# An antibody Fv against a Pasteurellaceae OB-fold protein

The target, a bacterial OB-fold domain-containing protein: MKKLTVLSTLAAATLLAACSQPTSQNQTFGANTTSIVTVAQAKSSHDDSRVTLEGKILRQVDNDEYIFADATGDIKIEIDDHVWNGLNVTPNDKIRIQGKLDKETFHSSIDVYTVEKAQ

The starting Fv: VH: QVELVQSGAEVKKPGESLKISCKGSGYNLANNFIGWVRQAPGKGLEWMGIINPDLSAARYSPSFQGQVTISADKSISTAYLQWSSLKASDTAMYYCATYNSETNTLDYWGQGTLVTVSS VL: DIALTQPASVSGSPGQSITISCTGTSSDIGNKNSVSWYQQHPGKAPKLMIYDVRERPSGVSNRFSGSKSGNTASLTISGLQAEDEADYYCSSSEKKSPDIVFGGGTKLTVL

Numbering is sequential along each chain. Antibody residues are marked heavy or light, and unmarked residues belong to the target. All structures and binding effects here were computed, not measured.

The site spanned several strands, their loops and a helix carrying Lys43. Heavy Phe33, heavy Ile50, heavy Asn52, heavy Arg59 and light Pro98 surrounded the target's loop residue Phe106. Heavy CDR3 lay against Asp74 and Ile75, while the light chain formed salt bridges with the target's Arg59, Asp62 and Glu65.

Each round mutated the best design so far, the reference, which was initially the starting Fv.

## The Phe106 loop and the charged surface beside it

In round 1, heavy Leu55Lys/Tyr99Met/Ser101Asn lowered predicted affinity. Heavy Leu55 had rested against Thr105, and the other two had grazed Phe106. Replacing a packing leucine with a charge may have hurt, but the mutant could not be placed reliably enough to tell.

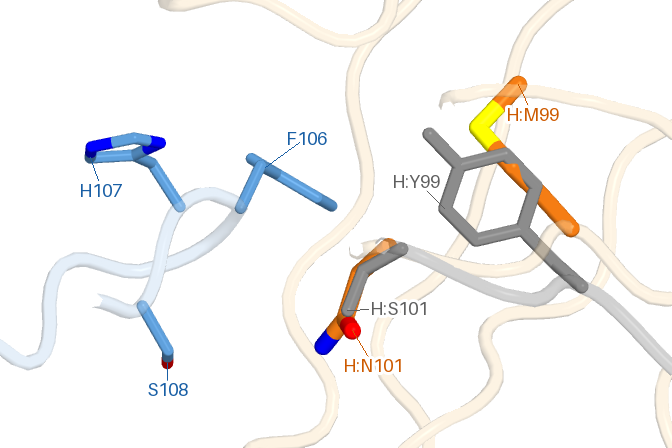
Heavy Ser101Asn/Tyr99Met near Phe106, His107 and Ser108, with old side chains gray, new ones orange and target residues blue. Each close-up shows one of several predicted models, with close polar atoms joined by dashes; the text goes by what most predictions agree on, which may be fewer bonds.

Round 2 applied heavy Asn52Asp/Glu102Pro and light Lys32Val, which disfavored modelled binding. Heavy Asn52 had hydrogen-bonded to the Thr105 backbone, while heavy Glu102 had paired with Lys43 and light Lys32 with Asp62. Proline and valine cannot form those salt bridges, though without a dependable structure no single loss could be blamed.

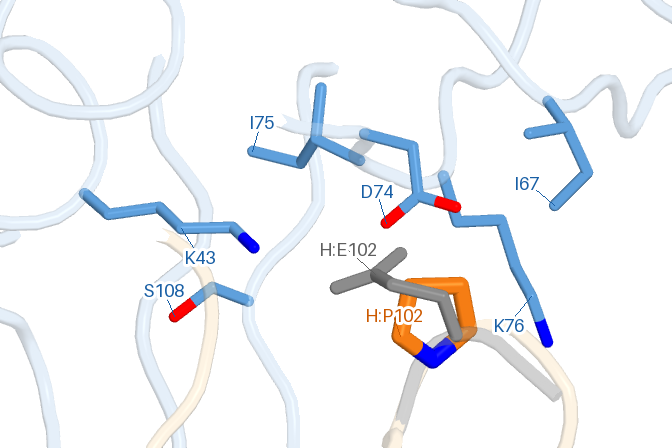
Heavy Glu102Pro near Lys43, Asp74 and Ile75.

With heavy Ile51Gln and light Tyr51Arg/Asp52Asn in round 3, the complex was predicted to be more loosely bound. Light Tyr51 and light Asp52 had held the target's Arg59 through packing and a salt bridge. The new geometry was uncertain, but removing an acid and adding a base beside arginine plausibly caused repulsion.

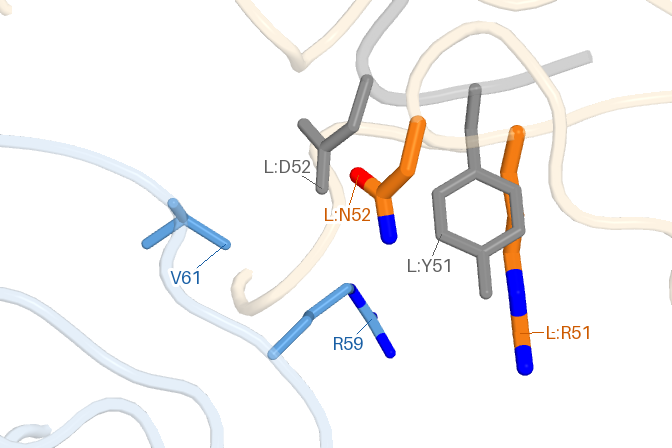
Light Asp52Asn/Tyr51Arg near the target's Arg59 and Val61.

Following heavy Glu102Asp/Asn104Glu and light Pro98Leu in round 4, the computed complex was less stable. These mutations shortened the acid that reached Lys43, added another near Lys76 and replaced a proline lying against Phe106. No trustworthy pose emerged to separate their effects.

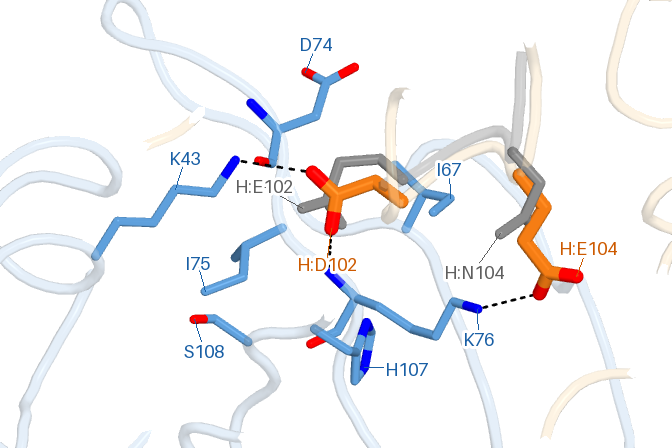
Heavy Glu102Asp/Asn104Glu near Lys43, Asp74 and Lys76.

For heavy Ala58Thr in round 5, the prediction was no real difference. Both side chains only brushed Phe106, so the added hydroxyl and methyl apparently found little to do. The starting Fv remained the reference.

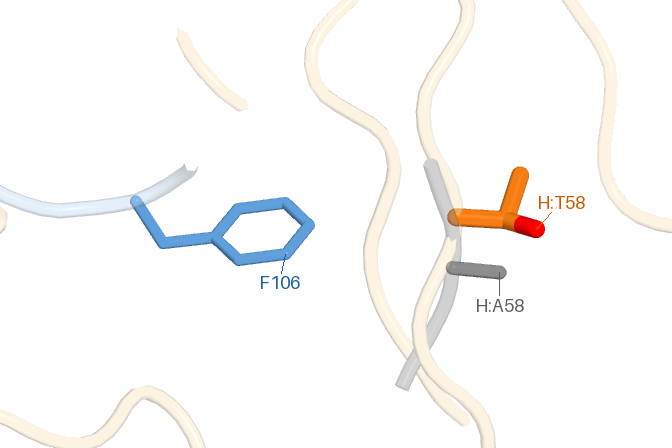
Heavy Ala58Thr beside Phe106.

## Heavy CDR3 and the Asp74 strand

Round 6 tested heavy Glu102Pro alone, and predicted affinity rose, making this the new reference. Proline gave up the Lys43 salt bridge but still lay against Asp74 and Ile75, and heavy Asn100 gained a hydrogen bond to Asp74. Proline may have steadied the loop while removing an acid from beside another acid. The loss in round 2 therefore probably involved its companion mutations.

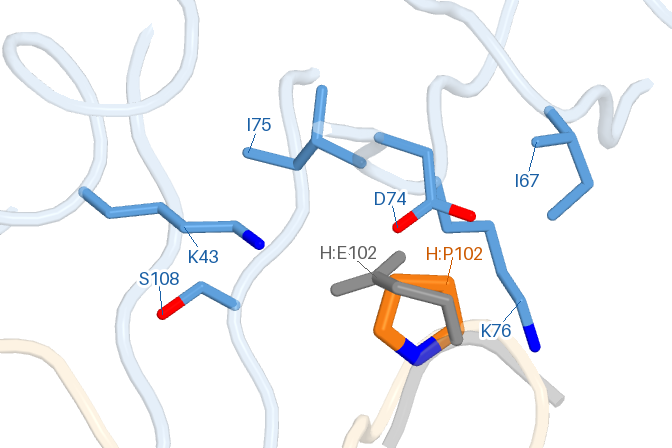
Heavy Glu102Pro among Lys43, Ile67, Asp74 and Ile75.

Applied to that reference in round 7, heavy Ala57Thr/Pro102Tyr and light Pro98Glu strongly disfavored predicted binding. Heavy Ala57 had been marginal, but both prolines had packed against the target. Bulk at the Asp74 strand or charge beside Phe106 could explain the drop, although no reliable structure showed either.

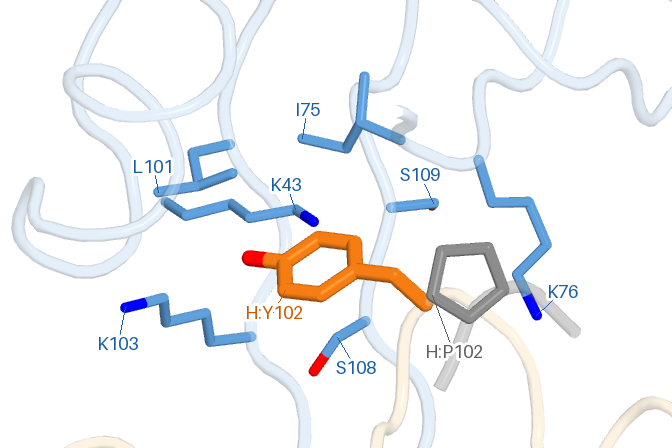
Heavy Pro102Tyr near Lys43, Ile75, Lys76 and Ser108.

With heavy Arg59Val/Tyr99Phe/Pro102Ser in round 8, the modelled complex seemed far more loosely bound. Valine still touched Phe106, phenylalanine remained peripheral, and serine traded proline's packing for a hydrogen bond to Asp74. Light Lys96 lost Glu65, while light Lys95 gained Asp62 and heavy Asn31 reached the Ala40 backbone. These exchanges hardly explained so large a loss; a more flexible loop may have contributed.

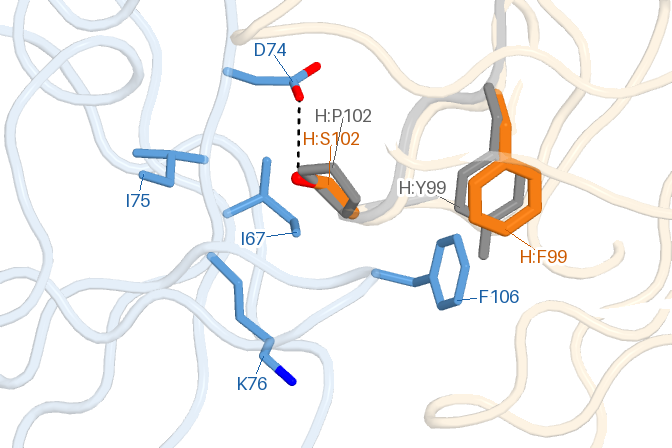
Heavy Pro102Ser/Tyr99Phe near Asp74, Ile75 and Phe106.

Following heavy Asn100Arg/Ser101Glu and light Val53Ala in round 9, the complex was predicted to be more stable, and this design became the reference. Heavy Ser101 had only skimmed the target. In a shifted pose, the glutamate formed a salt bridge and a backbone hydrogen bond with Lys43, packed and hydrogen-bonded against His107, and bonded to the Ser108 backbone. Heavy Pro102 also reached Ile67, and light Lys32 engaged Asp62.

Heavy Arg100 lost the asparagine's bond to Asp74, and light position 53 made no lasting contact before or after. The glutamate, which gave Lys43 an acidic partner again, was the likeliest contributor, though it was not tested alone.

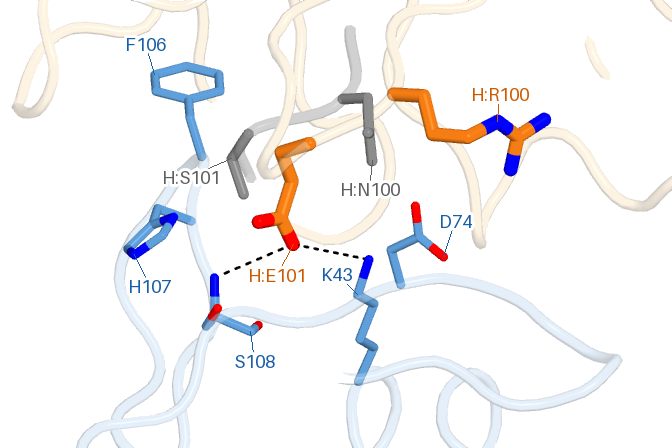
Heavy Ser101Glu/Asn100Arg near Lys43, Asp74, His107 and Ser108.

For heavy Ile51Leu/Glu101Thr and light Asp52Glu in round 10, the prediction was far worse. The pose moved, and threonine lost the glutamate's entire network, merely grazing Asp74. Light Glu52 no longer held the target's Arg59 despite keeping the charge, suggesting that length mattered. Light Lys32 also released Asp62, while heavy Phe33 gained His107 and heavy Leu51 stayed peripheral.

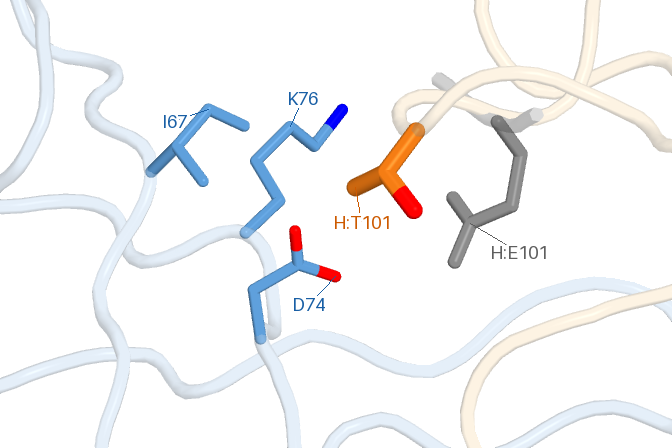
Heavy Glu101Thr near Ile67, Asp74 and Lys76, with the old binder laid onto the new pose.

In round 11, heavy Arg100Tyr/Asp107Val and light Glu55Gln raised predicted affinity and were carried forward. Where arginine had found no steady partner, tyrosine packed against Asp74 and hydrogen-bonded to it, perhaps because a rigid ring presents its donor more precisely. Light Gln55 settled against the target's Arg59, which the glutamate had only brushed, while heavy position 107 remained without a steady contact.

As the pose shifted, heavy Asn31 bonded to Ser44, heavy Pro102 left Ile75, and heavy Glu101 lost its backbone bond to Lys43 and its hydrogen bond to His107. The gain could be credited only to the mutations together.

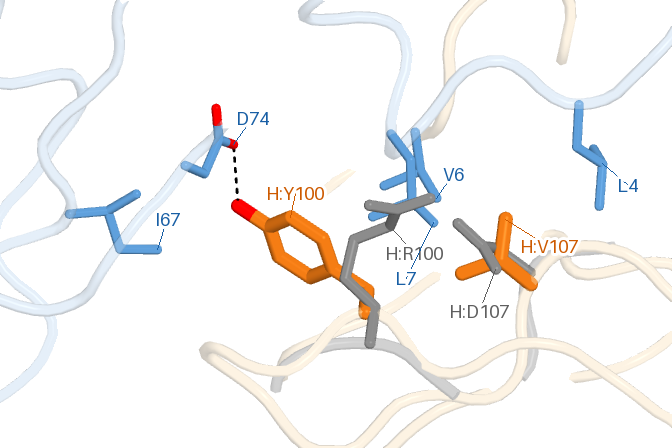
Heavy Arg100Tyr/Asp107Val with Leu4, Val6, Leu7, Ile67 and Asp74, the old binder laid onto the new pose.

## The loops around Thr105, Phe106 and His107

Round 12 applied heavy Asn32Gln/Ala58Thr and light Pro98Val, which disfavored computed binding. Neither heavy mutation gained a contact. Valine touched His107 as well as Phe106, and heavy Glu101 and light Ser97 gained hydrogen bonds to His107, but heavy Pro102 slipped off Asp74. The contacts did not clearly explain the result; light Pro98 may have helped shape its loop.

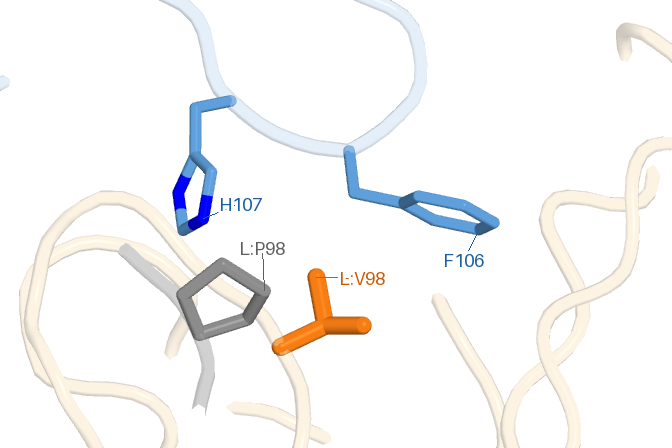
Light Pro98Val beside Phe106 and His107.

With heavy Asn31Asp/Asn52Asp and light Ala53Val in round 13, the modelled complex seemed much more loosely bound. Heavy Asp31 lost Ser44, and heavy Asp52 lost both the Thr105 backbone bond and the Phe106 packing. Aspartate lacks asparagine's amide donor, which could account for the broken hydrogen bonds. Packing against Thr105 and Ile67 also disappeared as the pose moved, while light Val53 had no steady partner.

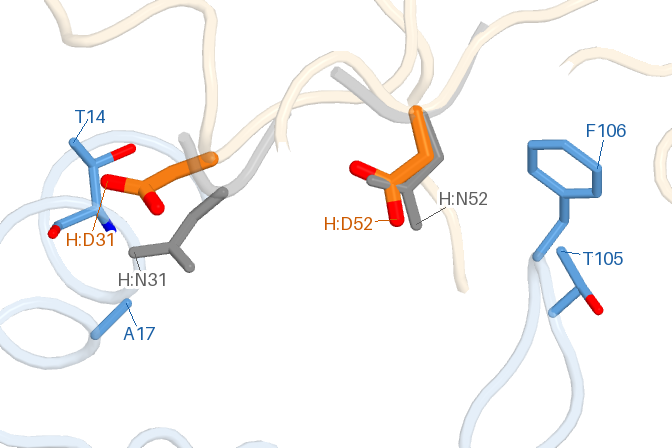
Heavy Asn52Asp/Asn31Asp with Thr14, Ala17, Thr105 and Phe106, the old binder laid onto the new pose.

Following heavy Ile51Leu/Pro102Tyr and light Gln55Tyr in round 14, predicted stability fell sharply. Heavy Tyr102 left Asp74 but spread across Ile67, Ile75, Lys76, His107 and Ser108, bonding to the Ser108 backbone. Light Tyr55 and light Asp52 lost packing against the target's Arg59, and heavy Leu51 remained marginal. The ring at heavy 102 may have displaced the Fv, making its broader contact a poor trade.

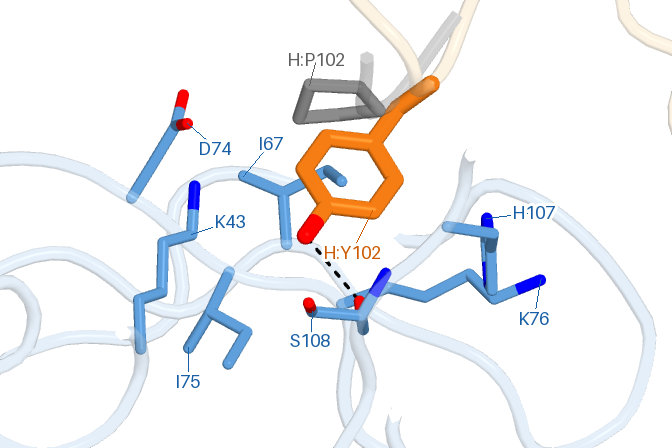
Heavy Pro102Tyr among Ile67, Ile75, Lys76, His107 and Ser108.

## The rim of the interface

For light Glu94Pro in round 15, the prediction was essentially no difference, and the reference stood. Neither residue held the target. The pose shifted, with heavy Glu101 regaining its His107 hydrogen bond and heavy Pro102 leaving Ile67, changes that may have offset each other.

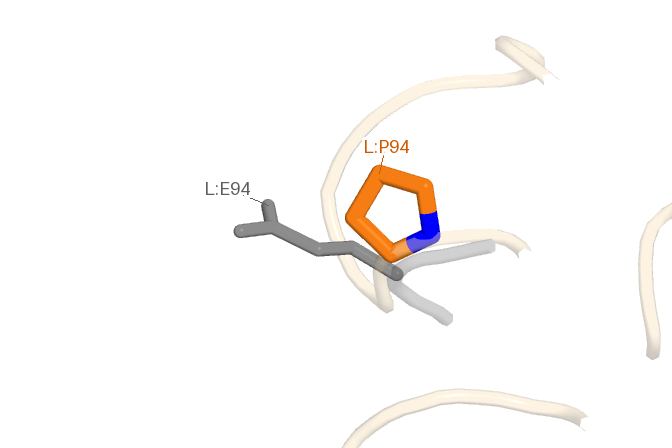
Light Glu94Pro, with no target residue close enough to draw.

In round 16, heavy Leu55Thr/Tyr99Phe/Tyr108Ile left predicted affinity about level and was not kept. Threonine gave up leucine's contact with Thr105, and the other two positions had no steady partner either way. Heavy Asn31 and heavy Asn52 lost their contacts in the shifted pose. New bonds from heavy Pro102 to Lys76, light Tyr51 to the target's Arg59 and light Lys96 to the target's Asp102 may have compensated.

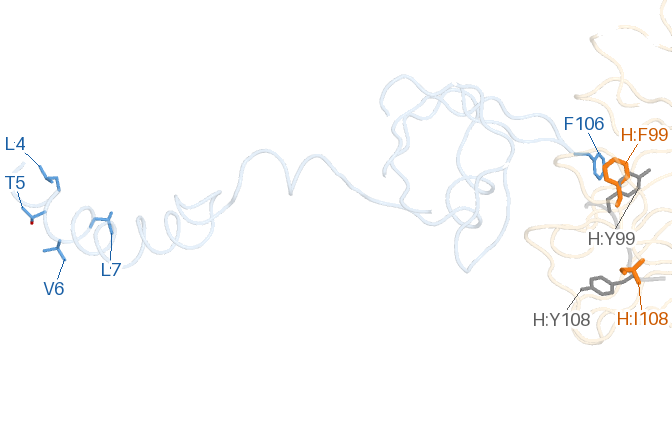
Heavy Tyr108Ile/Tyr99Phe with Leu4, Thr5, Val6, Leu7 and Phe106.

## The whole interface

The best design came from round 11. It carried heavy Asn100Tyr/Ser101Glu/Glu102Pro/Asp107Val and light Val53Ala/Glu55Gln, and was predicted to bind far better than the start, with a confidently modelled interface.

Its sequence: VH: QVELVQSGAEVKKPGESLKISCKGSGYNLANNFIGWVRQAPGKGLEWMGIINPDLSAARYSPSFQGQVTISADKSISTAYLQWSSLKASDTAMYYCATYYEPTNTLVYWGQGTLVTVSS VL: DIALTQPASVSGSPGQSITISCTGTSSDIGNKNSVSWYQQHPGKAPKLMIYDARQRPSGVSNRFSGSKSGNTASLTISGLQAEDEADYYCSSSEKKSPDIVFGGGTKLTVL

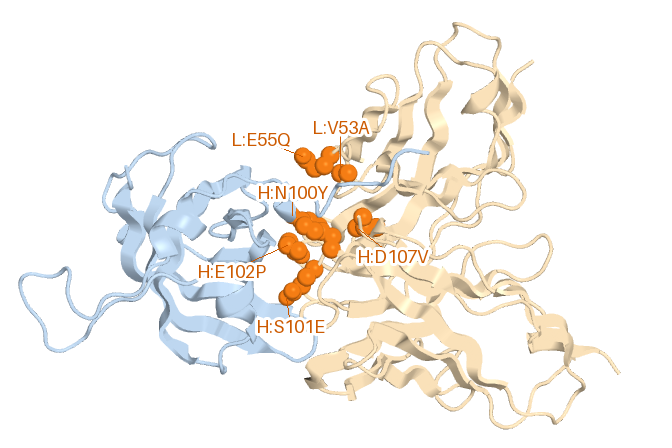
The final complex, with the target pale blue, the binder pale orange and side chains that differ from the start as orange spheres.

The predictions favored a heavy CDR3 fitted between Lys43 and Asp74. That meant a hydrogen-bonding aromatic at heavy 100 for Asp74, glutamate at heavy 101 for Lys43, His107 and Ser108, and a compact proline at heavy 102 against Ile67 and Asp74. Only the proline's benefit was shown in isolation.

Around Phe106, they favored keeping the packing surface of heavy Phe33, heavy Ile50, heavy Arg59 and light Pro98, with neutral amides at heavy 52 for the Thr105 backbone and at heavy 31 for Ser44. On the other side, light Asp52 and light Gln55 held the target's Arg59, light Lys32 paired with Asp62, and light Lys95 bonded to Val61 and Lys76.

Judging from combined mutations, the changes to avoid were tyrosine or serine at heavy 102, threonine at heavy 101, acids at heavy 31 and 52, and replacements for light Asp52 or light Pro98. Extra contact alone did not ensure better predicted binding, and the fit of these side chains appeared to matter more.